# Reading a nanobody interface with SPICUR_07695

The target is the UPF0102 protein SPICUR_07695, from Gammaproteobacteria.

Target sequence: MNETPRARGAAAEDHALHYLQREGLRLKTRNFRIRRGEIDLIMEDNGEIVFVEVRARQSSRFGDGIDSITVAKRRRLIAAARAWLQRQRDEPMTRFDVIAVEPNTHQVEWIRDAFHADD

Starting nanobody, numbered sequentially along the chain: QVQLVQSGGGLVQAGGSLRLSCAASVRISSLFAMGWYRQAPGKQRELVADISSYGYTIYADSGKGRFTISRDNAKNTVYLQMNRLKPEDTAVYYCHAQLDFSPDNTAWGQGTQVTVSS

The two are predicted to dock like this:
């Protein structure tokens, strides 16, 4: 692997965006950041706002990095999502999704409703 | 603007192979993604395969395992290798480019007929 970690992260985010666009979602914002959190992609799916975390999947490991998101990471995502929503004129339905990208095969695992803000 | 010129296609017997080519008028490394759609008579145009500027690929289920998308940056060309062709693969195949992050900023090739006889 000759890519830098930053270039690999950008590649995975672009792939996730491309994948979600093929599934019919529309990009609203990418790389939204506040002091206490960040969201990789903010998409719209039939009027629902989808806050997306993009992660690299480790192909031989089950469960640790992909099937769960730490409490700290969820808090950062929720904080950023609330900040983004405060900028909006309406109160849309929302959800949090995770996209895991396998860097060798490019396969996508899309976990819809991966967690809720009140968890 | 961005022009996409296709070559390849034609008539082939079921089980055969074809390679489609699409040459771009700009450096393909600067485009967000390139790929192939197809449209059979009476059907909507559907994705076949895409490849991103980073080399990541997306395949539709209909051709997964039989079709391979690749690119050659030096020739500004994207290829679709189609193996084990079936009559259901009969369609007009269109090269497609997404120029940036916007899915509406696109270019299309002229289309080429692929006909698979039984």
């Amino acid at each position: 692997m000759n890519e830098t970690p930053r270039a690999r992260g950008a590649a995975a985010e672009d792939h996730a965006l491309h994948y979600l666009q093929r599934e019919g979602l529309r990009l609203k914002t990418r790389n939204f950041r506040i002091r206490r959190g960040e969201i990789d992609l903010i998409m719209e799916d039939n009027g629902e706002i989808v806050f997306v975390e993009v992660r690299a999947r480790q192909s031989s490991r089950f469960g640790d990095g992909i099937d769960s998101i730490t409490v700290a990471k969820r808090r950062r995502l929720i904080a950023a999502a609330r900040a983004w929503l405060q900028r909006q004129r309406d109160e849309p339905m929302t959800r949090f999704d995770v996209i895991a990208v396998e860097p060798n095969t490019h396969q996508v695992e899309w976990i819809r409703d991966a967690f809720h803000a009140d968890d | 603007q961005v022009q996409l010129v296709q070559s390849g296609g034609g008539l082939v017997q079921a089980g055969g192979s074809l390679r489609l080519s699409c040459a771009a008028s700009v450096r393909i490394s600067s485009l967000f993604a390139m790929g192939w759609y197809r449209q059979a008579p009476g059907k909507q145009r559907e994705l076949v395969a895409d490849i991103s500027s980073y080399g990541y690929t997306i395949y539709a289920d209909s051709g997964k395992g039989r079709f391979t998308i690749s690119r050659d940056n030096a020739k500004n060309t994207v290829y679709l290798q189609m193996n084990r062709l079936k009559p259901e693969d009969t369609a007009v195949y269109y090269c497609h480019a997404q120029l940036d992050f916007s899915p509406d900023n696109t270019a299309w090739g002229q289309g080429t007929q692929v006909t698979v006889s039984s």

All structures and effects on binding described here are computed predictions, not measurements.

## CDR2 and position 101 of CDR3

What happens when the starting nanobody takes on Tyr54Trp/Phe101Arg, a larger ring in CDR2 and a positive charge in CDR3?

Result: The pair is predicted to boost binding greatly, and this design becomes the incumbent, the best so far and the basis for the next step. Tyr54 lay against the target's Ala10, Ala11 and Asp14, whereas Trp54 meets Asp14, His15 and His18 and hydrogen bonds to His15. Arg101 retains the phenylalanine's contacts with target Leu17 and Arg30 and its backbone hydrogen bond to Gln21. It adds a salt bridge to Asp14, though it also brings a like charge near Arg30. The broader ring and the charge pairing could both help, but they arrive together and the pose shifts, so neither can claim the gain.

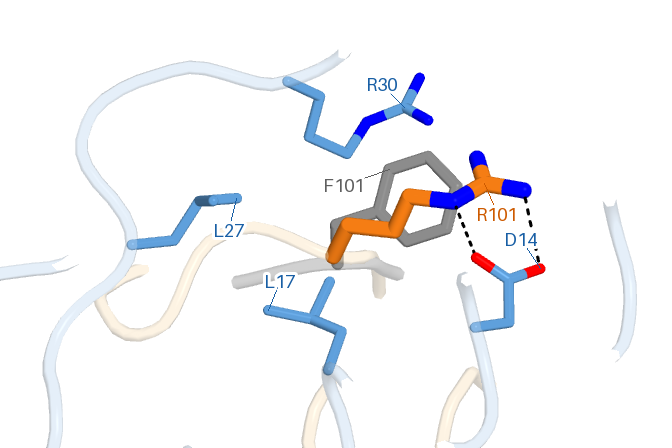
Phe101Arg beside target Asp14, Leu17, Leu27 and Arg30, with the old side chain gray, the new one orange and target residues blue. Dashes in these pictures mark polar contacts in a single prediction; some don't hold up in repeat predictions, and the text doesn't count them.

How does a branched aliphatic side chain compare with an aromatic one in CDR2, as in Tyr56Ile?

Result: The substitution is predicted to diminish binding, and the incumbent stays. Ile56 touches the target's His15 and His106 just as tyrosine does, but the binder's nearby Trp54 loses its hydrogen bond to His15 and its contact with His18. The tyrosine may therefore matter partly for how it seats its neighbor.

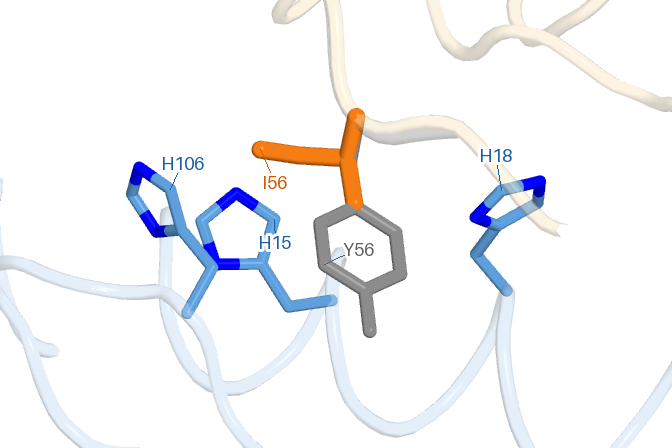
Tyr56Ile with the target's His15, His18 and His106.

What if position 56 keeps its ring but sheds the hydroxyl, while position 101 turns aromatic, in Tyr56Phe/Arg101Tyr?

Result: Predicted binding diminishes sharply, so neither change is kept. Phe56 still meets target His15 and His106 and adds Ala11. Tyr101 hydrogen bonds to target Arg30 and rests against Asp14, but cannot form the salt bridge. Elsewhere, the binder's Gln98 loses a hydrogen bond to target Arg22, Asp50 stops packing against that arginine, and Ser52 leaves target His18. The cost may be spread across the interface.

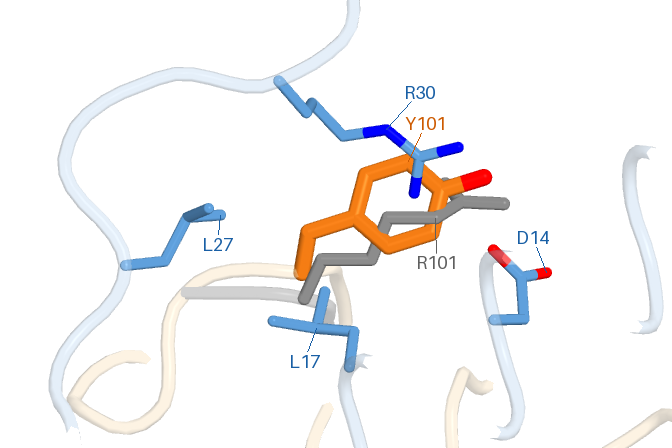
Arg101Tyr among target residues Asp14, Leu17, Leu27 and Arg30.

Suppose CDR2 becomes more hydrophobic through Asp50Ile/Tyr56Met. What follows?

Result: This pair is predicted to diminish binding severely and is discarded. The variant has no reliable bound arrangement, so only the old contacts can guide us. The binder's Asp50 hydrogen bonds to target His18 and forms a salt bridge with Arg22, and an isoleucine side chain can do neither. That is a plausible cause, although the ring at position 56 disappears in the same step.

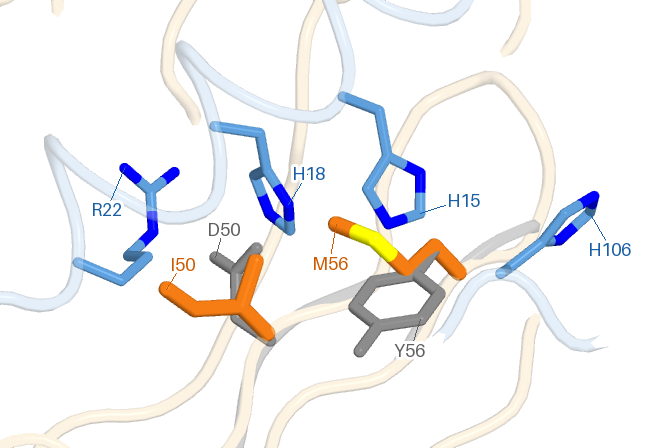
Asp50Ile/Tyr56Met laid onto the incumbent's pose, with target His15, His18, Arg22 and His106.

Is one positive charge as good as another in CDR3, as with Arg101Lys?

Result: Lysine is predicted to diminish binding, and arginine stays. The contacts do not explain the difference, since Lys101 makes the same ones, including the salt bridge to target Asp14. Arginine's flat guanidinium group may fit the site better than lysine's compact amine. Charge alone does not seem to be enough.

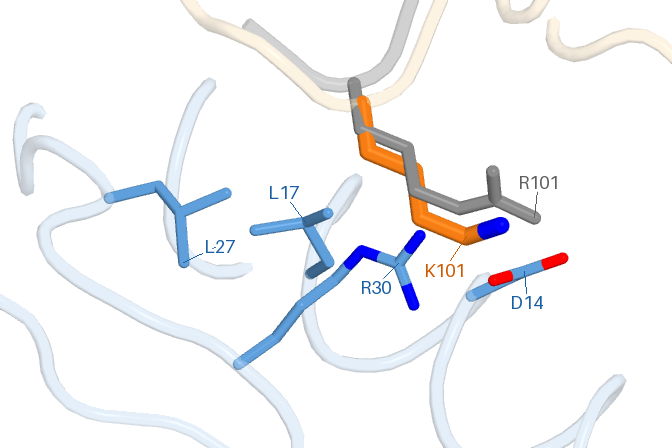
Arg101Lys near the target's Asp14, Leu17, Leu27 and Arg30.

What does Arg101Tyr do on its own, with Tyr56 left in place?

Result: It is predicted to diminish binding and is set aside. Tyr101 keeps the backbone hydrogen bond to target Gln21 and the contact with Leu17, but leans on Leu27 in place of Arg30 and gives up the Asp14 salt bridge. The loss is smaller than with Tyr56Phe/Arg101Tyr, which suggests that removing the Tyr56 hydroxyl carries a cost, at least in that combination.

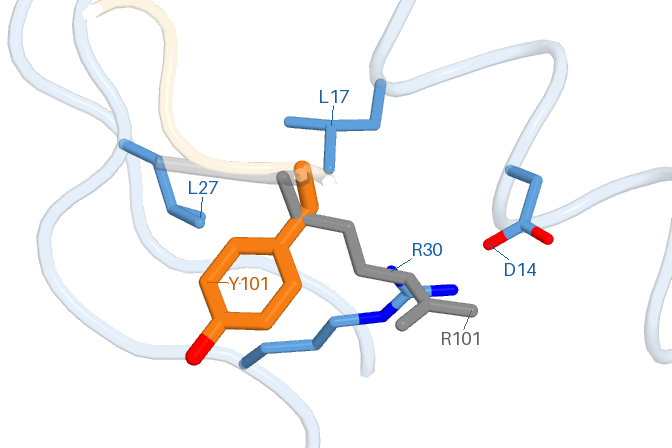
Arg101Tyr alone, shown with target Asp14, Leu17, Leu27 and Arg30.

## The CDR1 loop

How does CDR1 respond to Phe32Val/Ala33Ser, which shrinks one side chain and adds a hydroxyl to the next?

Result: Binding is predicted to diminish greatly, leaving the incumbent unchanged. The variant cannot be placed on the target with confidence. In the incumbent, Phe32 spans Asp14, Leu17 and His18 on the target helix, while Ala33 only grazes His18 and Arg22. Valine is probably too short to cover that patch, though this step cannot separate the two substitutions.

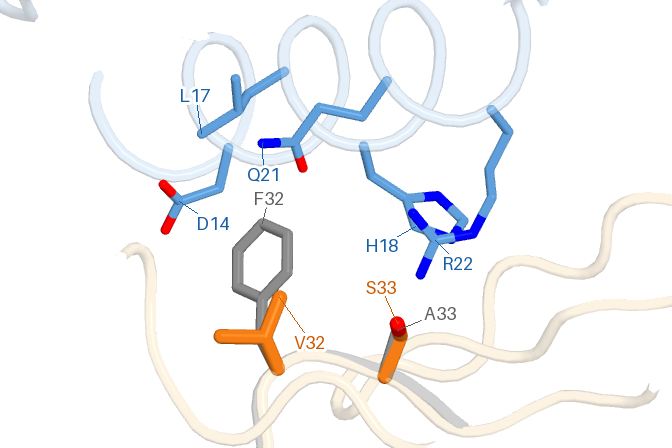
Phe32Val/Ala33Ser overlaid on the incumbent's pose, with target Asp14, Leu17, His18, Gln21 and Arg22.

And what of Phe32Leu by itself, a hydrophobic replacement closer to the original size?

Result: Leucine is also predicted to diminish binding greatly, so Phe32 remains. Again no dependable complex emerges, and this time the change is confined to one position. Hydrophobicity alone appears insufficient: the surface formed by target Asp14, Leu17 and His18 seems to call for the breadth of a flat ring.

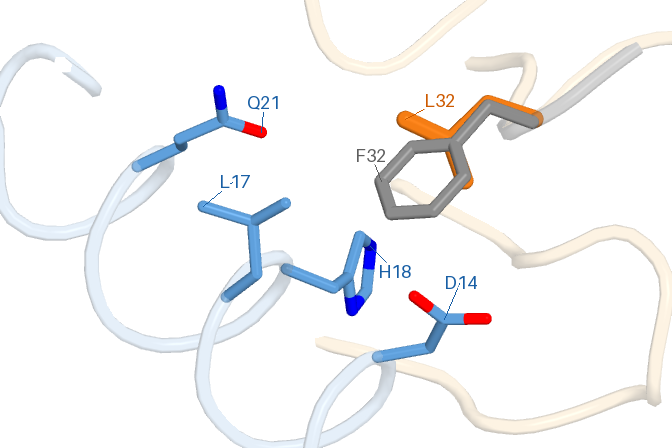
Phe32Leu placed on the incumbent's pose beside target Asp14, Leu17, His18 and Gln21.

## Along CDR3

What comes of Gln98Met, which exchanges an amide for a nonpolar chain of similar length?

Result: Modelled binding diminishes steeply, and the substitution is dropped. The binder's Gln98 hydrogen bonds to the target's Gln21 and Arg22. The variant's placement is too uncertain to read new contacts from it, but methionine lacks the amide's donor and acceptor groups, so lost hydrogen bonding is a likely explanation.

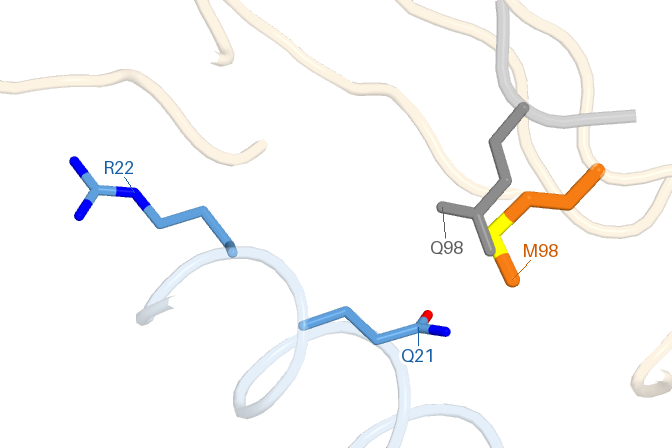
Gln98Met with the target's Gln21 and Arg22.

Where does Arg101His fall, with its small, polar and often neutral ring?

Result: Predicted binding is essentially unchanged, and the incumbent keeps arginine. His101 replaces the salt bridge to target Asp14 with a hydrogen bond and packing, while preserving the contacts with Leu17, Gln21 and Arg30. It also avoids the like-charge encounter with Arg30. Taken with lysine and tyrosine, this suggests that the site favors a flat, nitrogen-bearing group that can bond to Asp14, with or without a full charge.

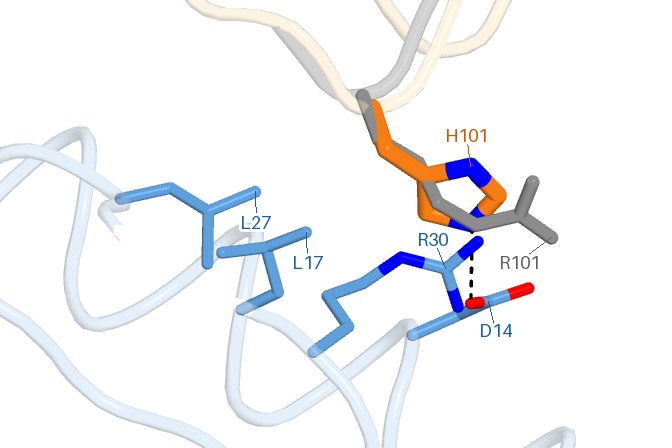
Arg101His alongside target Asp14, Leu17, Leu27 and Arg30.

What if position 98 stays polar but becomes shorter, through Gln98Ser?

Result: Serine is predicted to diminish binding by a wide margin and is not kept. Ser98 still hydrogen bonds to target Arg22 but no longer to Gln21, and a new contact between the binder's Trp54 and target His106 does not compensate. Together with methionine, this implies that the position needs reach as well as polarity.

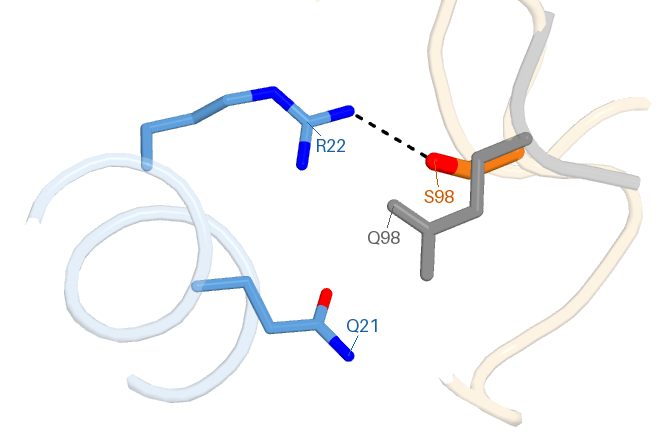
Gln98Ser next to target Gln21 and Arg22.

Farther along the loop, what is the effect of replacing a rigid proline with a branched side chain in Pro103Ile?

Result: The change is predicted to boost binding, and it joins Trp54 and Arg101 in a new incumbent. The binder's Pro103 only brushed target Gln21, Arg26 and Leu27, whereas Ile103 settles against Gln21. Isoleucine may fill a loosely occupied space, and releasing proline's backbone constraint could also let the loop adjust.

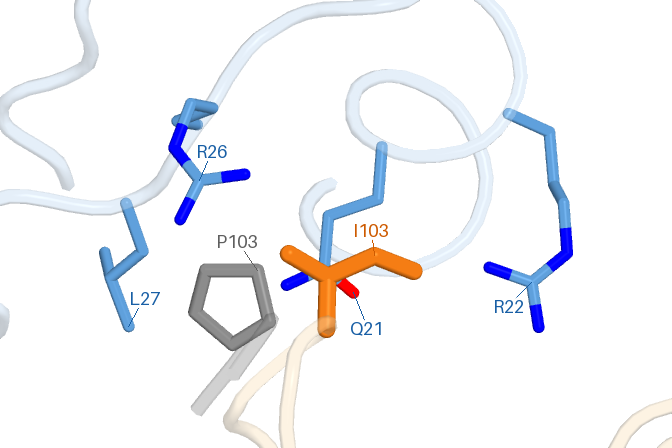
Pro103Ile with target residues Gln21, Arg22, Arg26 and Leu27.

## Across CDR2 and CDR3

What does a negative charge in CDR2 bring, in the form of Gly55Glu?

Result: The prediction for binding stays about level, and glycine is retained. Neither residue makes a lasting contact with the target. The added carboxylate presumably faces solvent, where it has little to gain or lose.

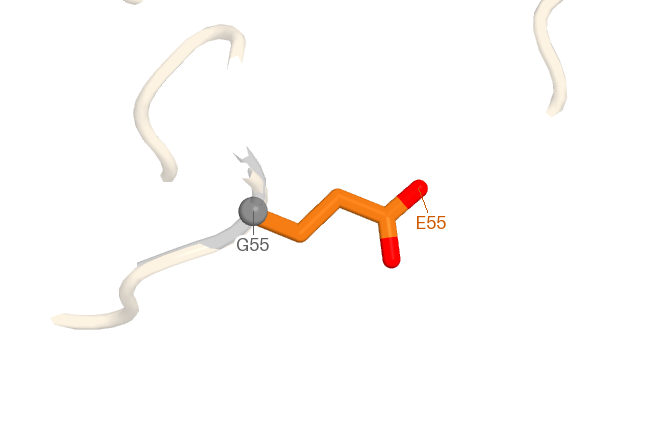
Gly55Glu, with no target residue near enough to be drawn.

How does the design fare under Ser52Tyr/Gln98Ala, which adds bulk to CDR2 and removes it from CDR3?

Result: Together they are predicted to diminish binding heavily, and both are discarded. No trustworthy pose is available for the variant. An alanine side chain cannot make Gln98's hydrogen bonds to target Gln21 and Arg22, which could account for the loss. Tyrosine might also crowd target His18, where Ser52 rests, but its own effect is unknown.

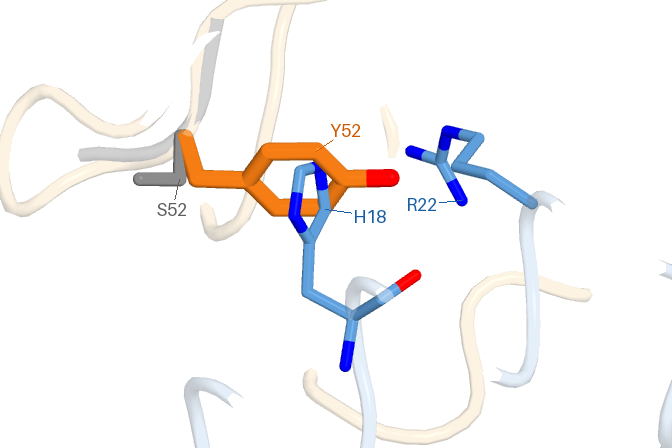
Ser52Tyr superimposed on the incumbent's pose, with target His18 and Arg22.

What happens if position 52 has no side chain at all, as in Ser52Gly?

Result: Binding is expected to remain much the same, so the incumbent stands. Gly52 hardly reaches target His18, but the binder's Ala33 now packs against that histidine and may make up the difference. The serine hydroxyl appears dispensable.

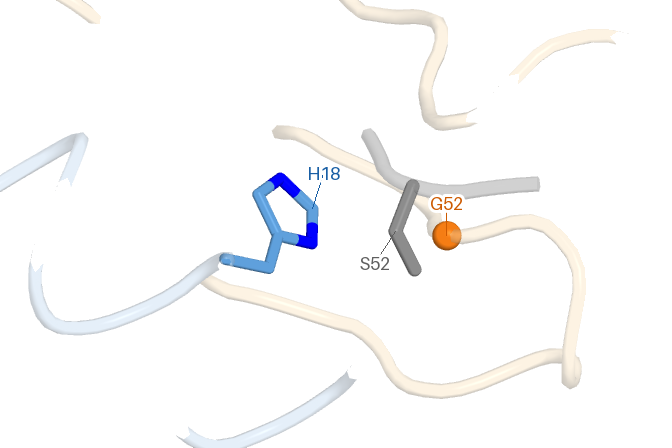
Ser52Gly beside the target's His18.

What do two prolines do to CDR3 in Arg101Pro/Ile103Pro, the second restoring the starting residue?

Result: The combination is predicted to diminish binding strongly and is not carried forward. Pro101 retains a backbone hydrogen bond to target Gln21 but loses the Asp14 salt bridge and the packing against Leu17 and Arg30. The binder's Pro103 touches target Leu27 instead of Gln21, and its neighbor Asp104 loses a salt bridge to target Arg26. New contacts from binder Leu47 to target Arg22 and from Trp54 to target His106 do not offset what looks like a broad loosening of CDR3.

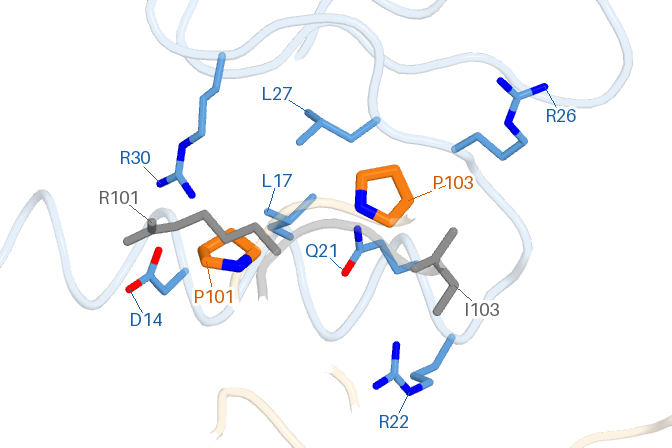
Arg101Pro/Ile103Pro with target Asp14, Leu17, Gln21, Arg22, Arg26, Leu27 and Arg30.

Histidine, like glutamine, can donate and accept hydrogen bonds. How does Gln98His turn out?

Result: Computed binding diminishes drastically, and Gln98 stays. With no well-defined complex, the histidine's contacts cannot be read. Its rigid ring probably cannot present polar atoms to target Gln21 and Arg22 as the flexible amide does, so geometry seems to matter along with reach and polarity.

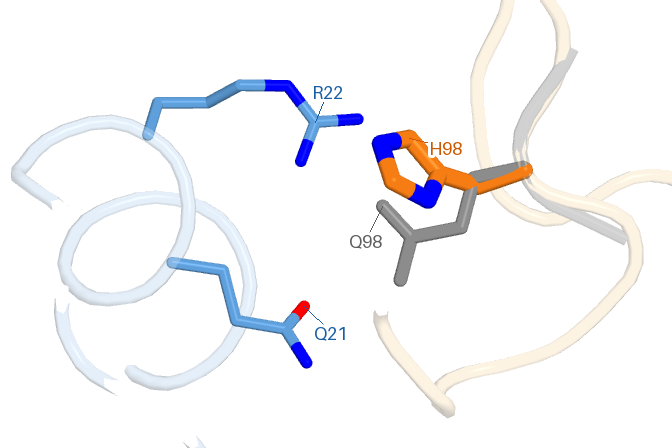
Gln98His set onto the incumbent's pose near target Gln21 and Arg22.

What about a small amide in CDR2, introduced by Ser52Asn?

Result: Asparagine is predicted to boost binding, and the variant becomes the incumbent. Asn52 packs against target His18 as serine did, so its own contacts do not explain the gain. Around it, binder Asp50 gains packing against target His18 and framework Leu47 against target Arg22, while Trp54 moves from target His15 and His18 toward Ala10. The benefit may come from this resettling of the neighbors.

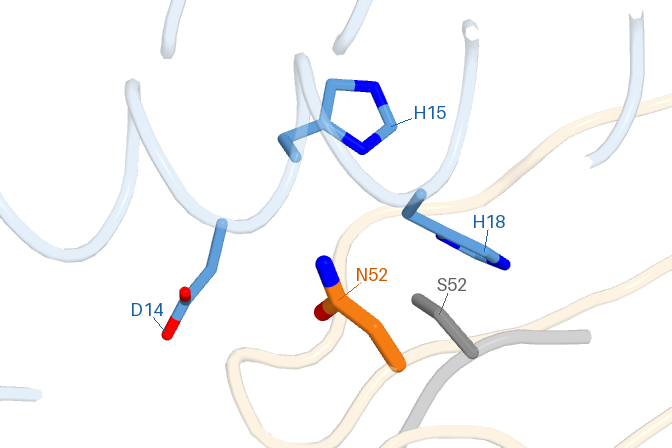
Ser52Asn with the target's Asp14, His15 and His18.

## The whole interface

The best design overall carries Ser52Asn/Tyr54Trp/Phe101Arg/Pro103Ile, which together are predicted to boost binding greatly over the start, with a confidently modelled interface.

Final sequence: QVQLVQSGGGLVQAGGSLRLSCAASVRISSLFAMGWYRQAPGKQRELVADINSWGYTIYADSGKGRFTISRDNAKNTVYLQMNRLKPEDTAVYYCHAQLDRSIDNTAWGQGTQVTVSS

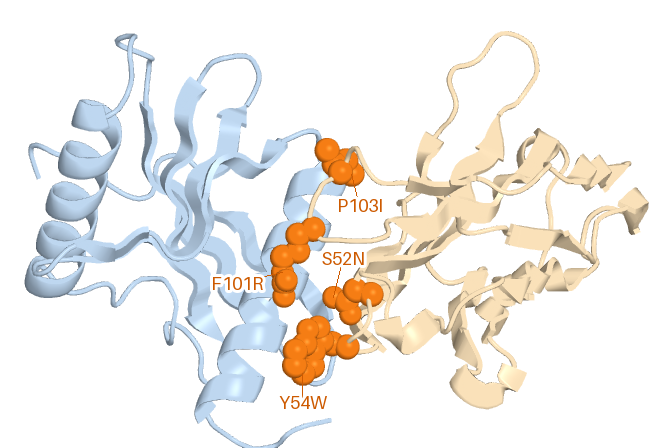
The final complex, with the target pale blue, the binder pale orange and the side chains that differ from the start as orange spheres.

What, then, does this target want from a binder? The predictions favor aromatic cover along its helix from Ala10 to Arg22, combined with well-placed polar partners. The cover comes from binder Phe32 over target Asp14, Leu17 and His18, and from Tyr56 against target His15 and His106. Trp54 adds a ring near target Ala10, Ala11 and Asp14, although its individual contribution is never isolated.

Among the polar positions, the predictions favor glutamine at 98 to link target Gln21 and Arg22, and arginine or histidine at 101 to engage Asp14. They also support keeping Asp50 opposite target His18 and Arg22, on the evidence of its contacts and one paired substitution. Asparagine is preferred at 52 and isoleucine at 103, while position 55 accepts glutamate without benefit.

The predictions argue against aliphatic replacements for the rings at 32 and 56, against lysine or tyrosine at 101, against prolines at 101 and 103 together, and against every replacement tried for Gln98. On this modelled surface, matching a side chain's charge or hydrophobicity is seldom enough unless its shape and reach also fit.